# Designing a nanobody against a Cellia BTB domain

The target, a BTB domain-containing protein from Cellia: MCKGFHSLQRDGQMVDVTIAAGGKIFKAHKLVLSVCSPYFQKIFLEHPSQHPILFMTDVNSHHMAGLLDFMYSGQVNVKYEDLPNFLKVAEALQVKGLHGEVGSLPVRTRRR

The starting nanobody: EVQLVESGGGLVQPGGSLRLSCAASGRTSSIYITAWFRQAPGQEREFVAGISSSGDNTLYADSVRGRFTNSRDNSKNTLYLQMNSLRAEDTAVYYCAAKTKKLIVIIFDADSFQYWGQGTLVTVSS

Numbering is sequential along each chain, rather than by an antibody scheme. The structures and binding effects described here are plausible, but all are computed and none is measured.

The nanobody's CDR3 runs along the target's I53–T57 segment, making backbone hydrogen bonds and reaching helical Y39, F40, I43 and L93. CDR1, CDR2 and framework F47 add contacts around target I53, F55 and T57. Each candidate is compared with the template, the best design so far, and every change is in the binder.

## 1. Y32R+D109G

What follows from Y32R in CDR1 with D109G in CDR3? The pair is predicted to destabilize the complex severely. In the template, Y32 rests against target T57 and D109 hydrogen-bonds to target H47. The candidate has no reliable pose, so the cause is unclear, and the template stays.

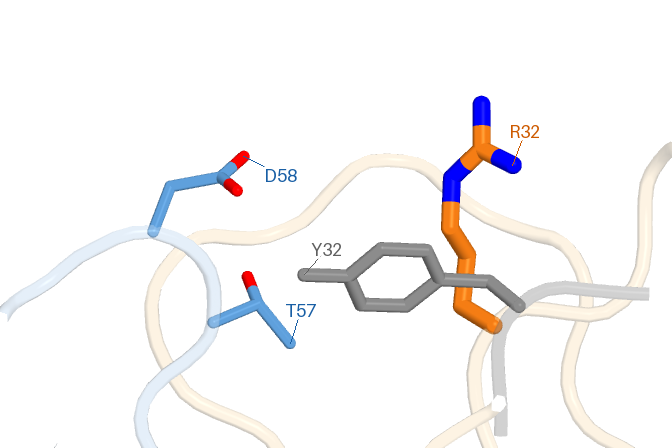
Y32R near target T57 and D58, with the old side chain gray, the new one orange and target residues blue, as in all close-ups. Here and below, any dashes link polar atoms that lie close in one sampled model; the text goes by what most predictions agree on, which may be fewer bonds.

## 2. S112A

Does S112A in CDR3 matter? Predicted affinity increases, and this becomes the template. S112 has no lasting target contact, while A112 just grazes target H47. Binder I107 gains target I43, and binder N57 loses its hydrogen bond to the target's G23 backbone. The benefit may be indirect, through how the loop settles.

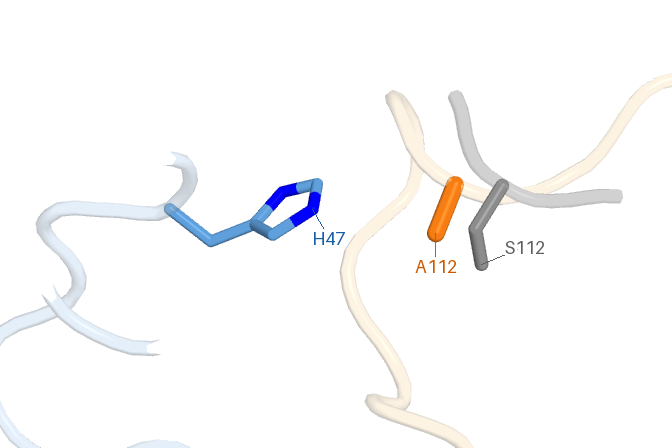
S112A beside target H47.

## 3. L103A+F108M

How does CDR3 take L103A+F108M? The candidate is a better predicted binder, and both changes carry forward. A103 keeps the backbone hydrogen bond to target T57, which needs no large side chain. M108, like phenylalanine, bonds to the target's I53 backbone and lies against I53 and F55. Binder L59 gains target F55 and binder I106 gains target T57, suggesting a snugger fit.

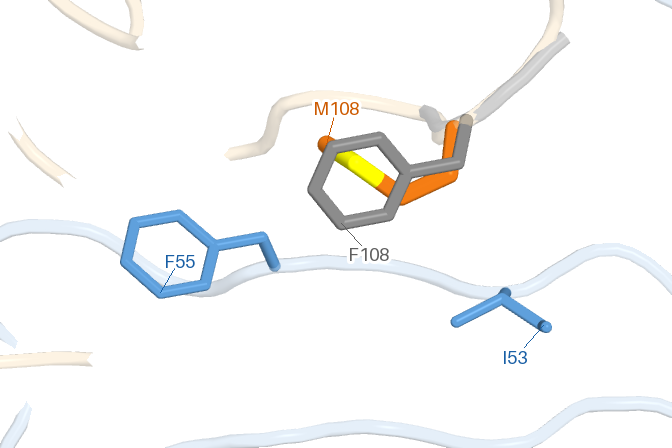
F108M with target I53 and F55.

## 4. Y32F+I104T

What if each of two loops changes, with Y32F+I104T? Predicted affinity is about unchanged, so the template stands. F32 lets go of target T57. T104 keeps the backbone bonds to T57 and the contact with target L93, but gives up Y39 and V59. These losses do not explain the even result.

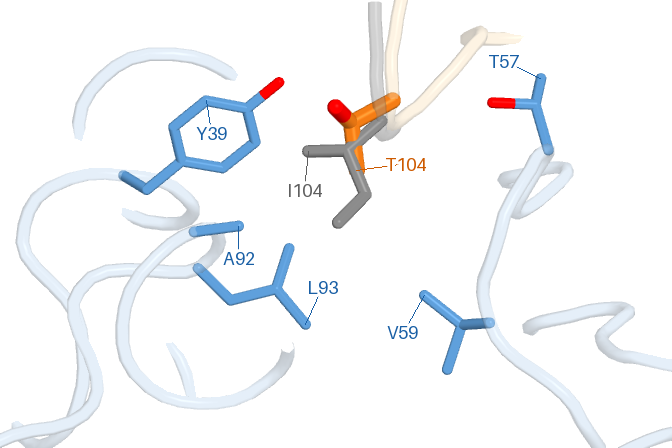
I104T among target Y39, T57, V59, A92 and L93.

## 5. N57E+K102E

What do two glutamates, N57E in CDR2 and K102E in CDR3, bring? They are predicted to boost binding and join the template. E57 lies against target F55, as asparagine does. E102 forfeits the salt bridge to target D58 and finds no regular partner. That bridge appears dispensable, but the contacts leave the gain unexplained.

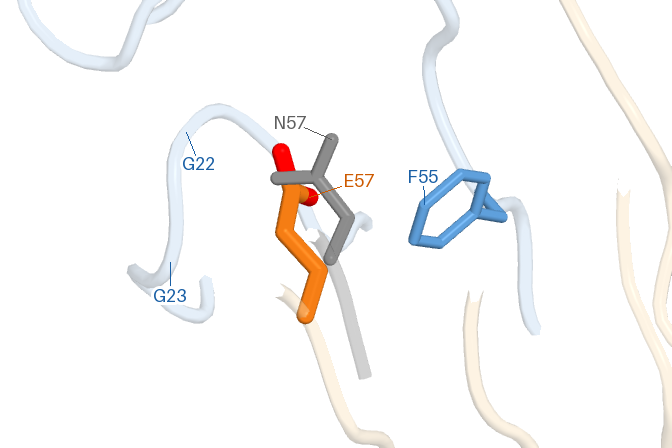
N57E near target G22, G23 and F55.

## 6. I104S+I106V

What comes of shrinking two CDR3 side chains with I104S+I106V? Predicted affinity decreases, and neither is kept. The backbone bonds survive, but S104 loses the isoleucine's contacts with target Y39, V59 and L93, and V106 no longer reaches target T57. Reduced nonpolar burial is a likely cause.

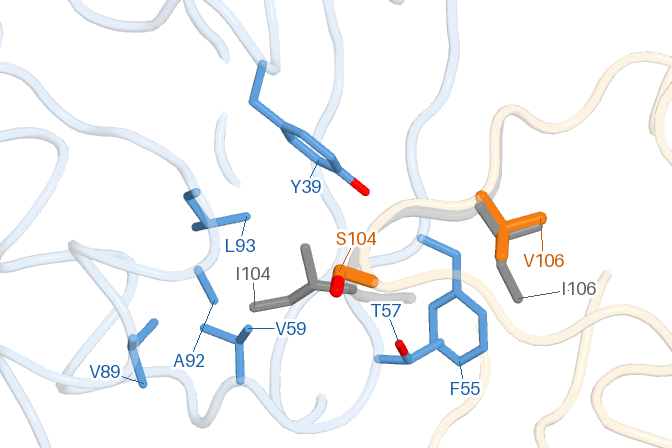
I104S+I106V with target Y39, F55, T57, V59, V89, A92 and L93.

## 7. I106M+M108Q

How does I106M+M108Q fare? It is a far poorer predicted binder and is dropped. The pose shifts: M106 trades the backbone bond with target F55 for contacts with H47, P52 and L54, while Q108 hydrogen-bonds to the target backbone at H51 and I53. Binder I104 loses its bonds to target T57. The new contacts apparently cannot replace the original backbone pairing.

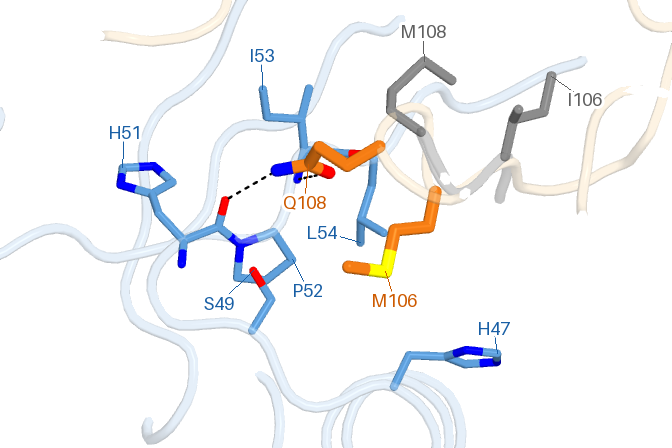
I106M+M108Q with target H47, S49, H51, P52, I53 and L54, the old binder superimposed on the new pose.

## 8. L59W+I107L

And L59W in CDR2 with I107L in CDR3? These are predicted to diminish binding sharply, so the template remains. W59 keeps target A20 but swaps I53 for F55. L107 keeps target H47, P52 and L54 but misses I43, and binder D111 loses its hydrogen bond to H47. Both side chains stay hydrophobic, so shape probably matters.

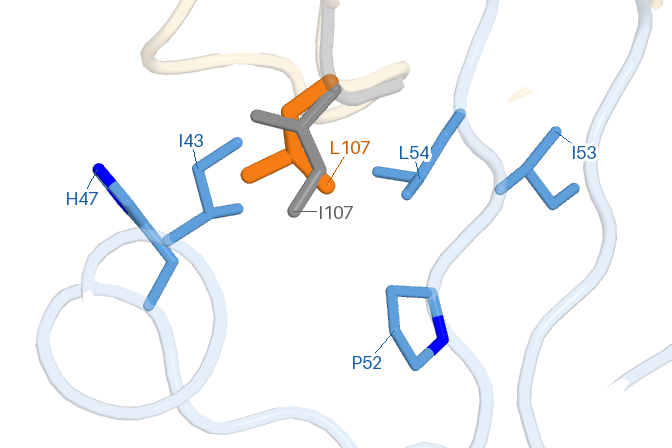
I107L among target I43, H47, P52, I53 and L54.

## 9. E102L+V105W

What does E102L+V105W do in CDR3? Predicted affinity decreases steeply, and the candidate, which has no dependable pose, is discarded. In the template, E102 has no regular partner, whereas V105 nestles among target Y39, F40, I43, L54 and M56. Tryptophan may be too large for that pocket, though it is not tested alone.

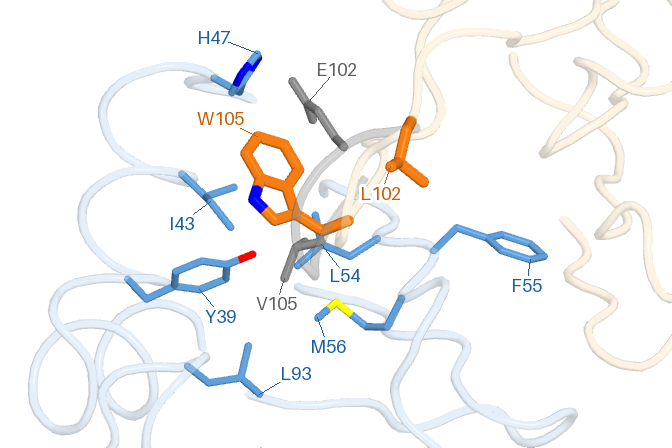
V105W+E102L with target Y39, I43, H47, L54, F55, M56 and L93.

## 10. D109H+D111S

What happens when D109H+D111S replaces two CDR3 aspartates? Predicted affinity holds roughly steady, and the template is retained. D109 only brushes target H47, and H109 makes no lasting contact. S111 takes over the aspartate's hydrogen bond to H47, suggesting that a neutral polar group can serve here.

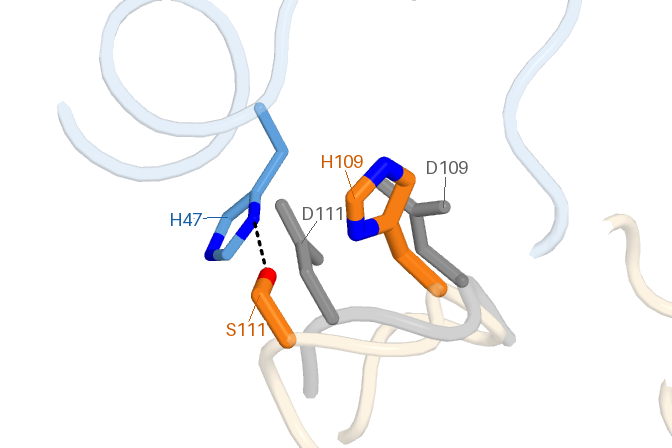
D111S+D109H beside target H47.

## 11. A103T+V105N

How do the polar changes A103T+V105N play out? They are predicted to destabilize the complex greatly and are set aside. N105 leaves the hydrophobic pocket and hydrogen-bonds to target H47. The pose moves, and binder positions 103 and 104 lose their backbone bonds to target T57. The cost of burying an amide could explain the rearrangement.

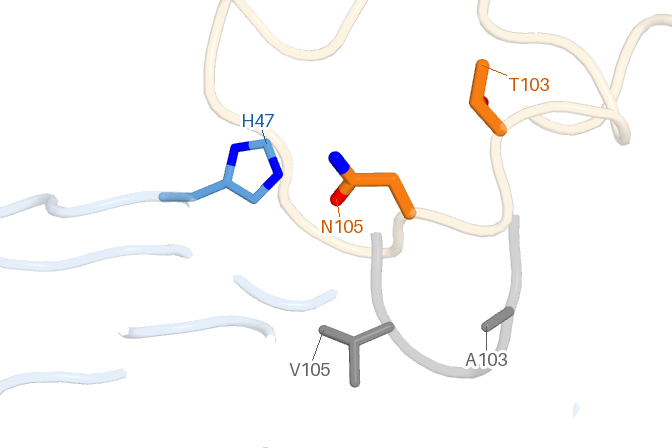
V105N+A103T near target H47, the old binder superimposed on the new pose.

## 12. M108W+D109S

What is the effect of M108W+D109S? The candidate is a much poorer predicted binder and goes no further. W108 keeps the backbone bond and packing with target I53 and adds F55, while S109, like aspartate, skims target H47. Binder F47 loses target I53. The bulky ring may crowd this framework contact, though the drop is large for so little difference.

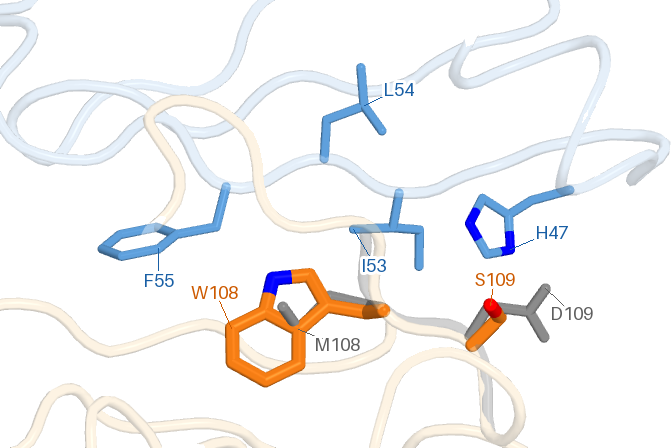
M108W+D109S with target H47, I53, L54 and F55.

## 13. E57N+I104L

What about restoring asparagine and swapping isomers, with E57N+I104L? The pair is predicted to diminish binding, leaving the template in place. N57 keeps target F55 and regains the hydrogen bond to G23. L104 retains its backbone bonds and target V59 and L93, but exchanges Y39 for A92. Losing either the glutamate or the Y39 contact could be responsible.

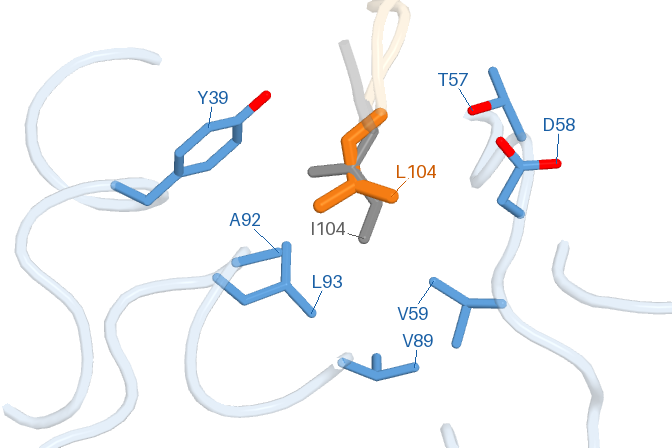
I104L among target Y39, T57, D58, V59, V89, A92 and L93.

## 14. I33F+V105L

How do I33F in CDR1 and V105L in CDR3 perform? They are predicted to stabilize the complex and enter the template. F33 keeps the contact with target F55, now between aromatic rings. L105 holds target Y39, F40, L54 and M56, though not I43, and binder D109 gains packing against target H47. Either larger side chain may fill its space better.

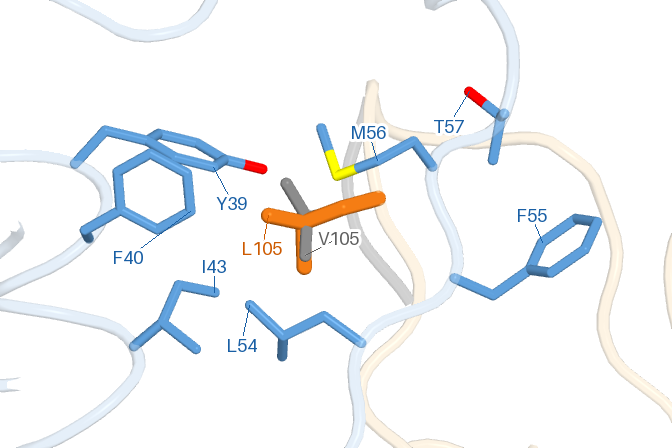
V105L among target Y39, F40, I43, L54, F55, M56 and T57.

## 15. I104F+L105P

What results from I104F+L105P? Predicted affinity decreases heavily, and the template is unchanged. F104 hydrogen-bonds through its backbone to target Y39 instead of T57, and binder A103 also loses its T57 bond. P105 trades target F40 for I43. A bulky ring beside a rigid proline probably distorts the paired backbone.

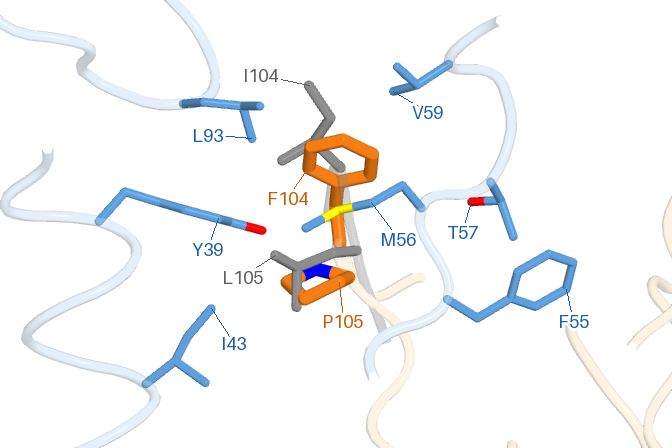
I104F+L105P with target Y39, I43, F55, M56, T57, V59 and L93.

## 16. K101Y+D109F

What do aromatics bring to CDR3 in K101Y+D109F? They are predicted to diminish binding greatly and are not adopted. Y101 gives up the lysine's salt bridge to target D58. F109 touches target H47 and S49 but cannot make the aspartate's hydrogen bond to H47. Either polar loss may contribute.

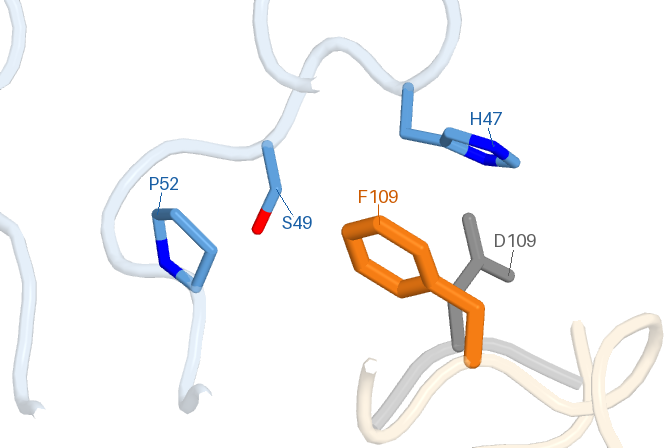
D109F near target H47, S49 and P52.

## What this target wants

Candidate 14 is the best design, a far better predicted binder than the start, with a confidently modelled interface. It carries I33F+N57E+K102E+L103A+V105L+F108M+S112A.

Its sequence: EVQLVESGGGLVQPGGSLRLSCAASGRTSSIYFTAWFRQAPGQEREFVAGISSSGDETLYADSVRGRFTNSRDNSKNTLYLQMNSLRAEDTAVYYCAAKTKEAILIIMDADAFQYWGQGTLVTVSS

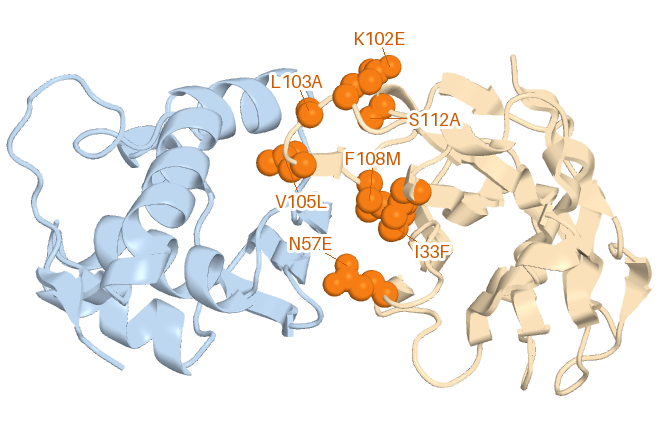
The whole final complex, with the target pale blue, the binder pale orange and side chains that differ from the start as orange spheres.

The predictions favor a CDR3 whose backbone pairs with target I53, F55 and T57 through binder positions 108, 106, 104 and 103. Its preferred side chains are medium-sized and nonpolar: isoleucine at 104 against target Y39, V59 and L93, leucine at 105 in the Y39/F40/L54/M56 pocket, isoleucines at 106 and 107, and methionine at 108.

Around this core, they favor binder F33 and E57 on target F55, binder F47 and L59 on target I53, lysine at 101 facing target D58, and a hydrogen-bonding partner for target H47.

They disfavor large aromatics at binder positions 59, 104, 105 and 108, asparagine or proline at 105, and serine at 104, although threonine there is tolerated. Because these changes come in pairs, each preference for a single position remains an inference.